The target was a carrier domain-containing protein from Pseudomonadota, possibly represented here by just one of its domains. The site was mostly helical, with exposed hydrophobic side chains bordered by charged ones, and the binder was an antibody Fv.

Target sequence: MSARELWLKQALSELLEVDAAQISVTQTFAEQGVDSLIGLRLTRKLEDALGVEVDLEWLFDHPSIHALAQFLDSRFGALDATPSRMDHQRRIDA

Starting antibody: VH: EVQLQESGPSLVKPSQTLSLTCSVTGDSSKYNLVNWIRKFPGNKLEYMGYIIYAGITYYNPSLKSRISITRDTSKNQYYLQLNSVTTEDTATYYCARTGRSSVLGYWGQGTTLTVSS VL: DVLMTQTPLSLPVSLGDQASISCRSSQSLLDSGGNNYLEWYLQKPGQSPKLLIYKASNRASGVPDRFSGSGSGTDFTLKISRVEAEDLGVYYCFQDYKKPFTFGAGTKLELK

Co-folded model of the target and the binder:
């Protein structure tokens, strides 16, 4: 499990109010009860961490934690295993 | 700066359909929620529902049989319909879009609609 | 639905007074991450509502520091340390934690 997947899993655990162990990285957001409001809140957490505007469409185009993490890593660079913060310097072109 | 403006008729007769438009400008992001809210005489506010750019909607259950929210992506406009109106639907109607800190971060100016015979 | 009960509904003040408005929710607005999804809005005459406080205690951009929010879970308070004429209007609490999102009935802050 990548560091990005772990971050997303924890963020979604907080938003859905379920234990992180219950969050699947391969099931879709919709299958796990993510609606547009929860999706928007996830994008806001990502914006705070990434320092850039995050589109809700990304969750529709990459509809699981695994798919979204791959997209984010390809665009912003993979997260290190160090203390949790997004590395803006590894950002690829949008 | 994001700006929203409501438009539509100011008077509708009972049993007709209320139709309003929210025009959004100054915003290149098209993926936030656009909400509809109304304020009754006496200052009570009611949350009506939202739509996102992709067309997914949520409606307050109190209105679900009568409300429809749609959009035109080419115009960046969002539409409210409320069917079978009564005088109890007389209100000022607002559209509001999410901001960084709140679901209702940017508000339109509001448009007052009276339902009267 | 989450019922939001504001008290008082009308709050007459003199300029310079401290004002305090209570909002109580029928369900907790606190998530597992420690965020309270409680907001305060002010609507001045002839204007749209404007966000004052988000997540129970954070002032929105441009809001003077005489406004403060506090509380957690089900019991929330908005305080104005020294009321100015520009603060007059109707104050609403709002929750966006559980659908449908709901407002309090409003508190009209007005001169004695």
């Amino acid at each position: 499990m990548s560091a990005r997947e772990l971050w997303l899993k924890q963020a979604l655990s907080e938003l859905l109010e379920v234990d992180a162990a219950q969050i699947s990285v391969t099931q879709t957001f919709a299958e796990q009860g993510v609606d547009s409001l929860i999706g928007l809140r996830l994008t806001r957490k990502l914006e705070d961490a990434l320092g850039v505007e995050v589109d809700l469409e990304w969750l529709f185009d990459h509809p699981s934690i695994h798919a979204l993490a791959q997209f984010l890593d390809s665009r912003f660079g993979a997260l290190d295993a160090t203390p949790s913060r997004m590395d803006h310097q590894r950002r690829i072109d949008a | 700066e994001v700006q929203l403006q409501e438009s539509g008729p100011s008077l509708v007769k009972p049993s007709q359909t209320l139709s309003l438009t929210c025009s959004v400008t100054g915003d290149s992001s098209k993926y936030n929620l656009v909400n509809w809210i109304r304020k009754f005489p006496g200052n009570k506010l009611e949350y009506m529902g939202y739509i996102i750019y992709a067309g997914i909607t949520y409606y307050n259950p109190s209105l679900k049989s009568r409300i429809s929210i749609t959009r035109d992506t080419s115009k960046n406009q969002y539409y409210l319909q409320l069917n079978s109106v009564t005088t109890e639907d007389t209100a000022t109607y607002y559209c509001a879009r999410t901001g960084r800190s709140s679901v209702l971060g940017y508000w339109g100016q509001g448009t007052t609609l009276t339902v009267s015979s | 639905d989450v019922l939001m009960t504001q008290t008082p509904l009308s709050l007459p003040v003199s300029l310079g007074d401290q004002a305090s408005i209570s909002c109580r929710s029928s369900q907790s607005l606190l998530d597992s991450g420690g965020n309270n999804y409680l907001e305060w809005y002010l609507q001045k005459p002839g204007q749209s509502p404007k966000l004052l406080i988000y997540k129970a205690s954070n002032r929105a951009s441009g809001v003077p520091d005489r406004f403060s929010g506090s509380g957690s879970g089900t019991d929330f308070t908005l305080k104005i340390s020294r009321v100015e004429a520009e603060d007059l209007g109707v104050y609403y609490c709002f929750q966006d934690y559980k659908k449908p999102f709901t407002f309090g009935a409003g508190t009209k802050l007005e001169l004695k």

Antibody residues are labelled VH or VL and numbered sequentially along each chain; unlabelled residues belong to the target. All structures and binding outcomes came from computation, and none was measured.

Initially, VH covered Ser36, Leu40, Leu56 and Phe60 and made polar contacts with Arg44, Glu47 and Glu57. VL met Glu14, Glu17, Asp35, Leu37 and Arg41. Each candidate was built from, and compared with, the best design so far: the incumbent.

## Candidate 1: three loops

VH Tyr31Phe/Ala54Arg with VL Lys99Tyr was predicted to boost binding greatly, and became the incumbent. In CDR-H2, VH Ala54 had made no lasting contact, whereas arginine formed salt bridges with Glu57 and Asp61 and lay against Phe60. In CDR-H1, VH Phe31 gave up the tyrosine's hydrogen bond to Glu57 and rested on Glu53 and Asp55.

In CDR-L3, VL Tyr99 replaced the lysine's salt bridge to Asp35 with a hydrogen bond, still touching Leu37. Arginine looked well suited to its acidic surroundings, but the three contributions could not be separated here.

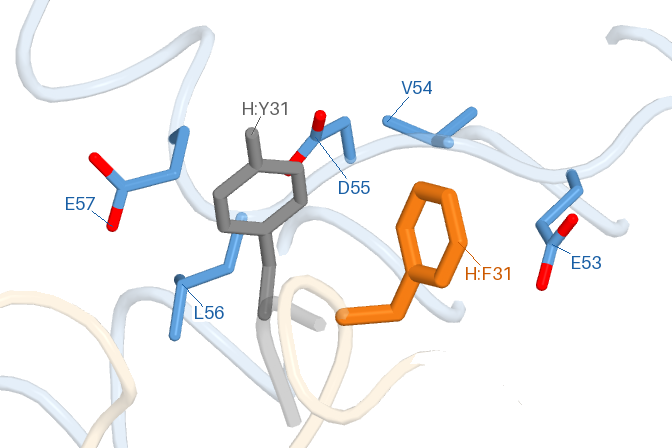
VH Tyr31Phe beside Glu53, Asp55 and Glu57, with the old side chain gray, the new one orange and target residues blue. Throughout, dashed lines are the polar contacts of just the one model drawn; the text counts only contacts that most of the models share.

## Candidate 2: CDR-L1 and CDR-L3

VL Ser32Arg/Tyr99Phe underperformed badly in silico. VL Arg32, in CDR-L1, traded the serine's backbone hydrogen bond with Glu17 for packing there and a hydrogen bond to the Val18 backbone. VL Phe99 held neither Asp35 nor Leu37, and the salt bridge from VL Asp96 to Arg41 disappeared. Either substitution could have been responsible.

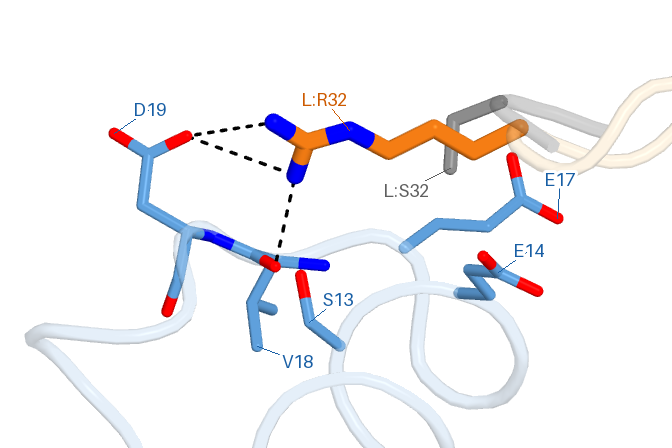
VL Ser32Arg near Glu14, Glu17 and Val18.

## Candidate 3: the VL 99 hydroxyl

With VL Tyr99Phe alone, the modelled interaction got much weaker. Phenylalanine lacks only the hydroxyl, the group able to donate a hydrogen bond to Asp35, which suggested that this bond was an important anchor. The complex could not be modelled reliably, so the new ring's contacts remained unknown.

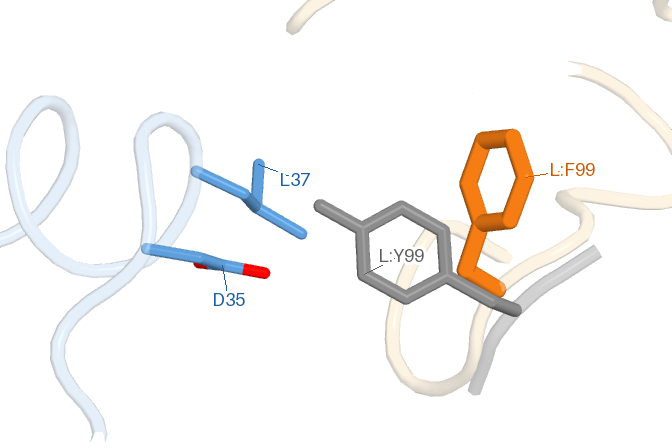
VL Tyr99Phe, laid onto the incumbent's pose, beside Asp35 and Leu37.

## Candidate 4: VH 31 and 54

VH Phe31Tyr/Arg54Gly ranked far lower. Glycine offered nothing in place of the salt bridges to Glu57 and Asp61 or the contact with Phe60. The restored VH Tyr31 only grazed Leu56, where phenylalanine had rested on Glu53 and Asp55, and VH Asn32 lost its hydrogen bond to Arg44. The missing charge was a plausible cause, though it was not isolated.

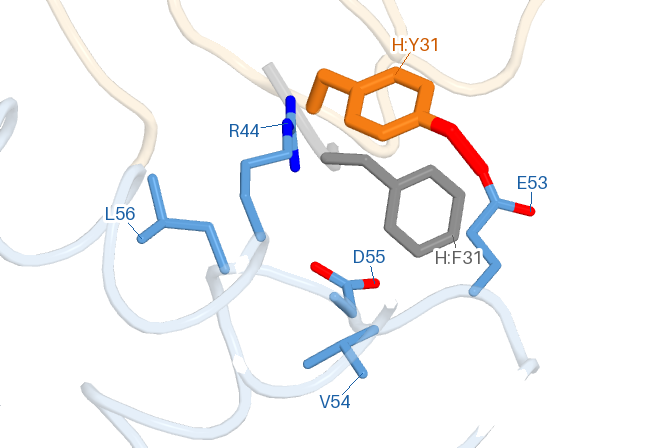
VH Phe31Tyr near Glu53, Asp55 and Leu56.

## Candidate 5: CDR-H3 and CDR-L1

The pairing of VH Arg100Phe and VL Ser32Thr was predicted to bind more weakly. VH Arg100, in CDR-H3, had formed salt bridges with Glu47 and Asp48; phenylalanine instead lay against Glu47, Gly51 and Val52. VL Thr32 touched Glu17 and hydrogen-bonded to the Glu14 backbone.

The antibody shifted, gaining a salt bridge from VH Arg97 to Glu53 but losing contacts from VH Asn32 to Arg44 and VH Thr98 to Leu40. A neutral ring may have been a poor match for two carboxylates.

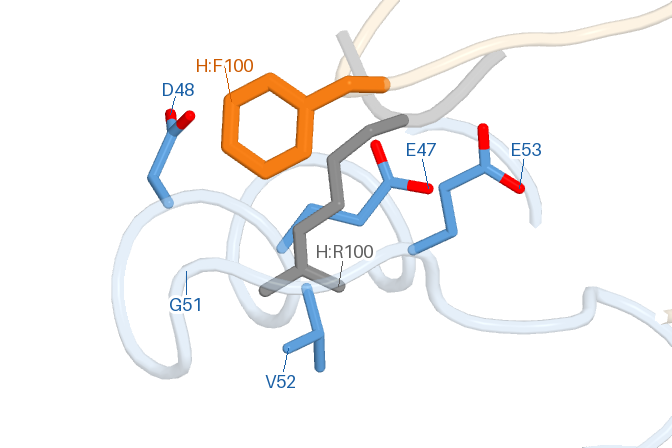
VH Arg100Phe near Glu47, Asp48, Gly51 and Val52, with the incumbent laid onto the new pose.

## Candidate 6: a smaller side chain at VH 50

VH Tyr50Ser was predicted to diminish binding. The CDR-H2 tyrosine had leaned on Ser36, while serine made no consistent contact. Salt bridges from VH Arg100 to Asp48 and VL Asp96 to Arg41 also went, so the ring may have helped seat the wider interface.

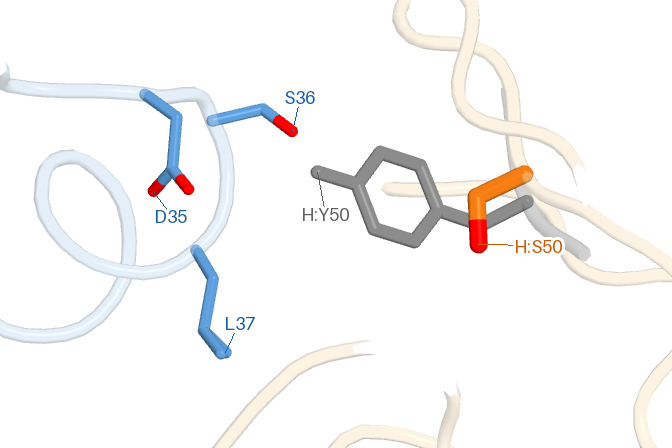
VH Tyr50Ser near Asp35, Ser36 and Leu37.

## Candidate 7: an amide at VL 99

VL Tyr99Asn underperformed in silico. Asparagine can donate hydrogen bonds, yet it made none to Asp35 and merely brushed Leu37, and the antibody moved much as in candidate 5. The position probably needed reach as well as a donor, although the contacts did not explain why asparagine cost less than phenylalanine.

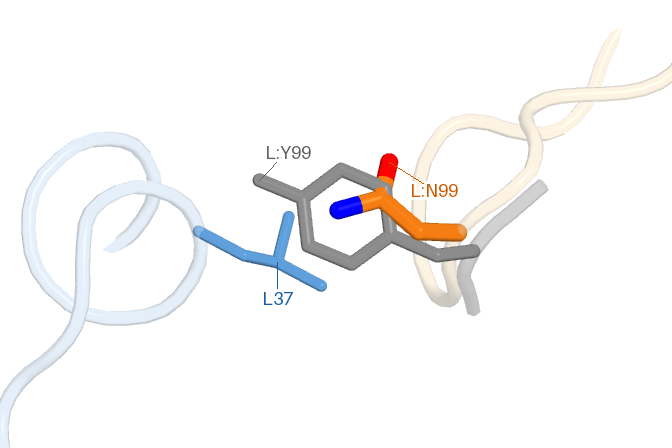
VL Tyr99Asn beside Leu37, with the incumbent laid onto the new pose.

## Candidate 8: CDR-H2 and CDR-H3

The modelled interaction became far weaker with VH Ile52Val/Ile56Asp/Arg100Trp. Both isoleucines had touched Phe60. VH Val52 kept that contact but lost Leu56, and VH Asp56 scarcely reached the ring.

In a shifted pose, VH Trp100 retained the backbone hydrogen bond to Arg44 but exchanged two salt bridges for packing against Glu47 and the C-terminal Arg91, Asp93 and Ala94. Reduced hydrophobic cover and lost charge pairing could both have contributed.

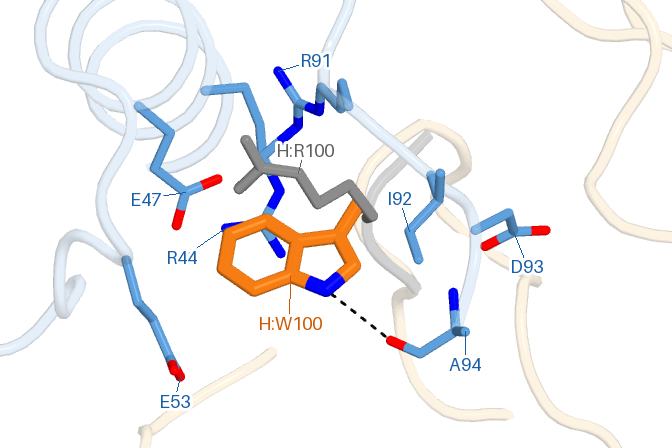
VH Arg100Trp near Arg44, Glu47, Arg91, Asp93 and Ala94, with the incumbent laid onto the new pose.

## Candidate 9: VH 33 and VL 31

VH Leu33Phe with VL Asp31Pro outperformed the incumbent in silico and replaced it. In CDR-H1, leucine had touched only Leu40, while phenylalanine spanned Ser36, Leu37 and Leu40, apparently filling this largely hydrophobic patch better.

VL Pro31 lay against Glu17 as the aspartate had, but without a negative charge, and may also have stiffened CDR-L1. The gain belonged to the pair, since neither was tried alone.

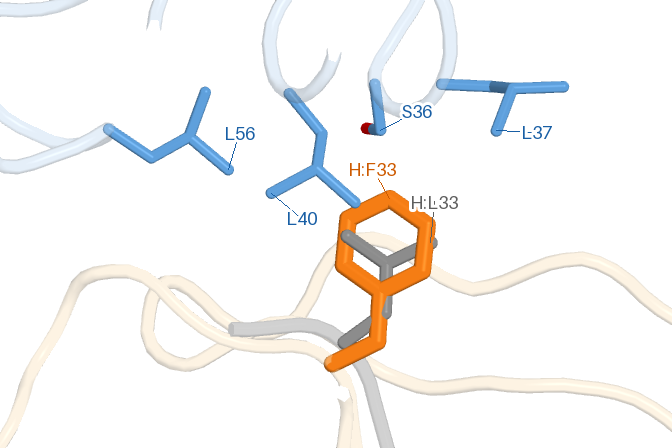
VH Leu33Phe among Ser36, Leu37, Leu40 and Leu56.

## Candidate 10: VH 33 and VL 37

VH Phe33Trp with VL Tyr37Asp was predicted to bind much more weakly. Tryptophan touched the same three residues as phenylalanine, and the CDR-L1 aspartate formed a salt bridge with Arg41, against which tyrosine had packed.

However, VH Asn32 let go of Arg44, VH Thr98 of Leu40 and VH Phe31 of Asp55. The larger ring may have pushed its neighbours away, or the salt bridge may have been a poor trade for aromatic packing.

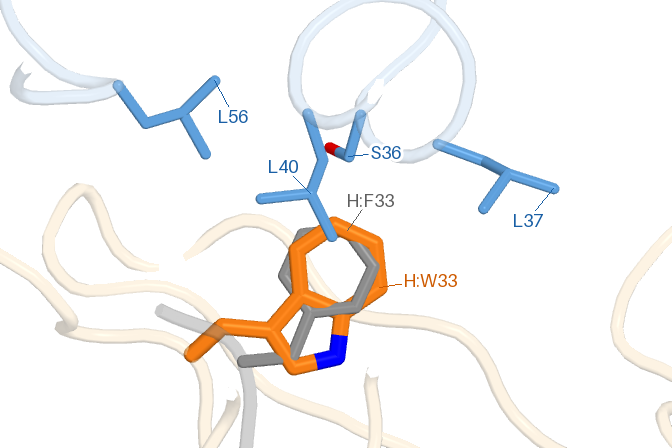
VH Phe33Trp beside Ser36, Leu37, Leu40 and Leu56.

## Candidate 11: CDR-H1, CDR-H2 and CDR-L3

Combining VH Phe33Asn/Arg54Trp with VL Tyr99Ile ranked far lower. These substitutions removed the ring over Leu37 and Leu40, the charge facing Glu57 and Asp61, and the hydroxyl facing Asp35. No trustworthy arrangement emerged, leaving the new contacts and each substitution's share unknown.

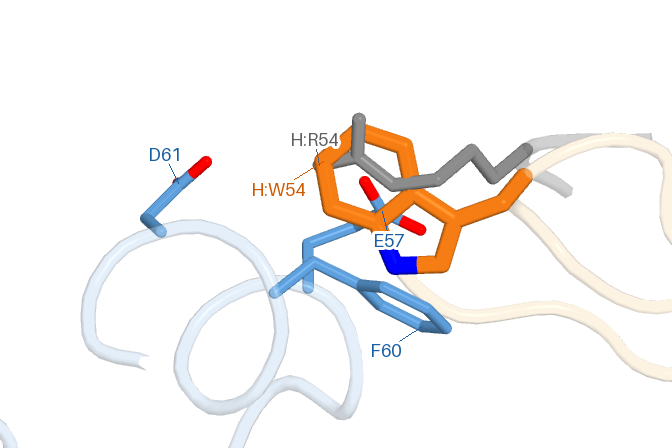
VH Arg54Trp, laid onto the incumbent's pose, near Glu57, Phe60 and Asp61.

## Candidate 12: CDR-H1 and CDR-L3

VH Lys30Arg/Phe31Glu with VL Tyr99Ile was predicted to diminish binding sharply. VH Arg30, like the lysine, only skimmed Asp55 and Glu57. VH Glu31 lost the ring's contacts with Asp55 and Leu56, and its new salt bridge to Arg44 put it close to the like charges of Glu47 and Glu53.

VL Ile99 could not hydrogen-bond to Asp35 and hardly touched Leu37. Both that loss and charge repulsion were plausible causes.

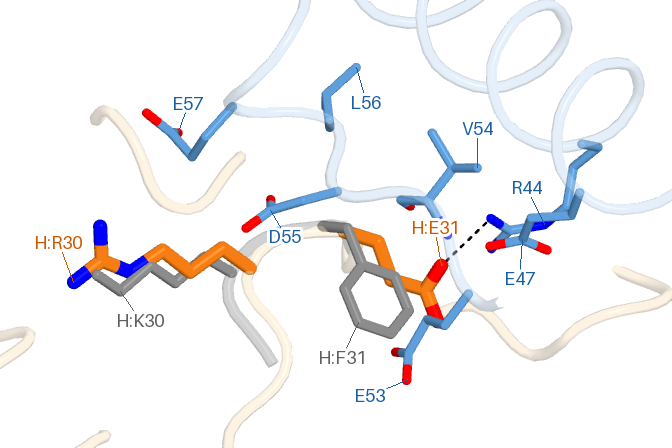
VH Lys30Arg/Phe31Glu near Arg44, Glu47, Glu53, Asp55 and Glu57.

## Candidate 13: glycine at VH 54

On its own, VH Arg54Gly made the modelled interaction much weaker. The contacts with Glu57, Phe60 and Asp61 vanished, as did those from VH Asn32 to Arg44 and VH Thr98 to Leu40. This isolated the arginine's value and suggested that it steadied VH as a whole, though glycine's flexibility may have added to the loss.

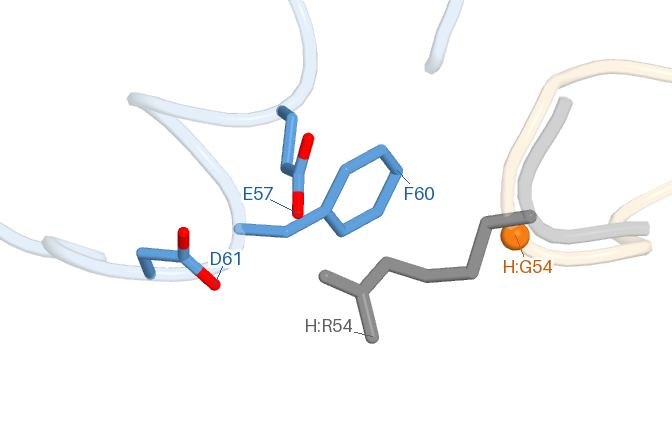
VH Arg54Gly beside Glu57, Phe60 and Asp61.

## Candidate 14: arginine at VH 31

VH Phe31Arg was predicted to bind more tightly and became the incumbent. Arginine gave up the ring's contacts with Asp55 and Leu56, but stayed against Glu53 and added a salt bridge to Glu47 and a backbone hydrogen bond with Arg44. Next door, VH Lys30 gained backbone-to-backbone hydrogen bonds with Leu56 and Glu57.

These gains apparently outweighed the nearby positive charge of Arg44. Together with candidate 12, this suggested that the surroundings behaved as acidic overall.

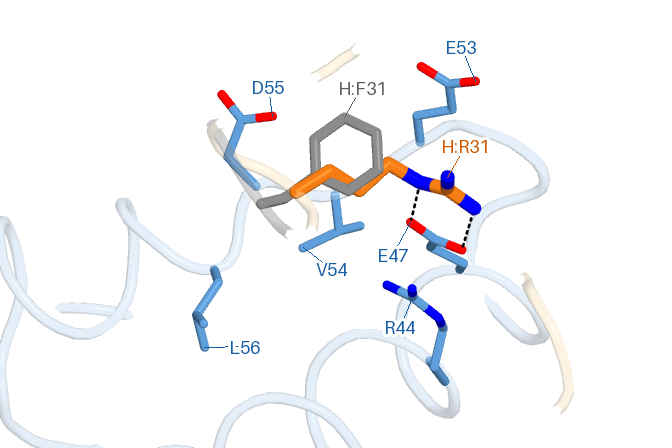
VH Phe31Arg near Arg44, Glu47 and Glu53.

## Candidate 15: VL 31 and 99

VL Pro31Asp/Tyr99Phe ranked far lower. The restored aspartate only grazed Glu14 and Glu17, where proline had packed against Glu17, and phenylalanine again held neither Asp35 nor Leu37. Because VL Tyr99Phe had been so costly alone, this said little about the proline.

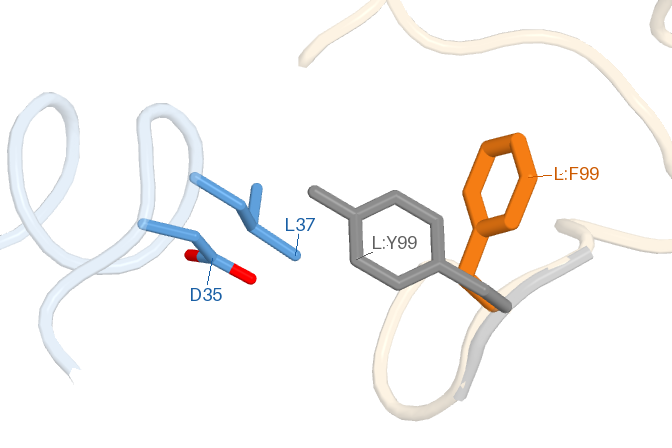
VL Tyr99Phe beside Asp35 and Leu37.

## What the predictions favored

Candidate 14 was the best overall, with a confidently modelled interface and much tighter predicted binding than the start. It carried VH Tyr31Arg/Leu33Phe/Ala54Arg and VL Asp31Pro/Lys99Tyr.

Final antibody: VH: EVQLQESGPSLVKPSQTLSLTCSVTGDSSKRNFVNWIRKFPGNKLEYMGYIIYRGITYYNPSLKSRISITRDTSKNQYYLQLNSVTTEDTATYYCARTGRSSVLGYWGQGTTLTVSS VL: DVLMTQTPLSLPVSLGDQASISCRSSQSLLPSGGNNYLEWYLQKPGQSPKLLIYKASNRASGVPDRFSGSGSGTDFTLKISRVEAEDLGVYYCFQDYKYPFTFGAGTKLELK

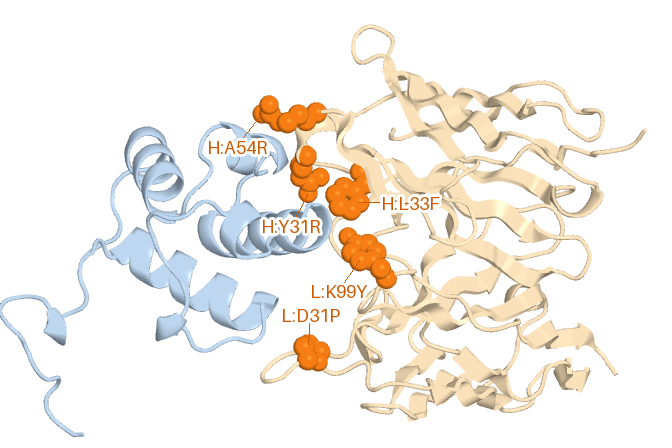
The final complex, with the target pale blue, the antibody pale orange and side chains that differ from the start as orange spheres.

The predictions favored long, positive side chains facing the target's acidic patches: VH Arg54 at Glu57 and Asp61, VH Arg31 at Glu47 and, on less direct evidence, VH Arg100 at Glu47 and Asp48. They also favored tyrosine at VL 99, reaching Asp35 while covering Leu37, and at VH 50 against Ser36.

Support for the remaining positions came only from combined substitutions. It pointed to phenylalanine at VH 33 over Leu37 and Leu40, isoleucines at VH 52 and 56 against Phe60, tyrosine at VL 37 against Arg41, and proline at VL 31 beside Glu17.

The changes to avoid, by these predictions, were removing the VL 99 hydroxyl, shrinking VH 50 or 54 and, more tentatively, placing acids beside the target's carboxylates. A new salt bridge was not enough in itself: candidates that gained one while loosening VH's hold on Leu40 and Arg44 ranked lower.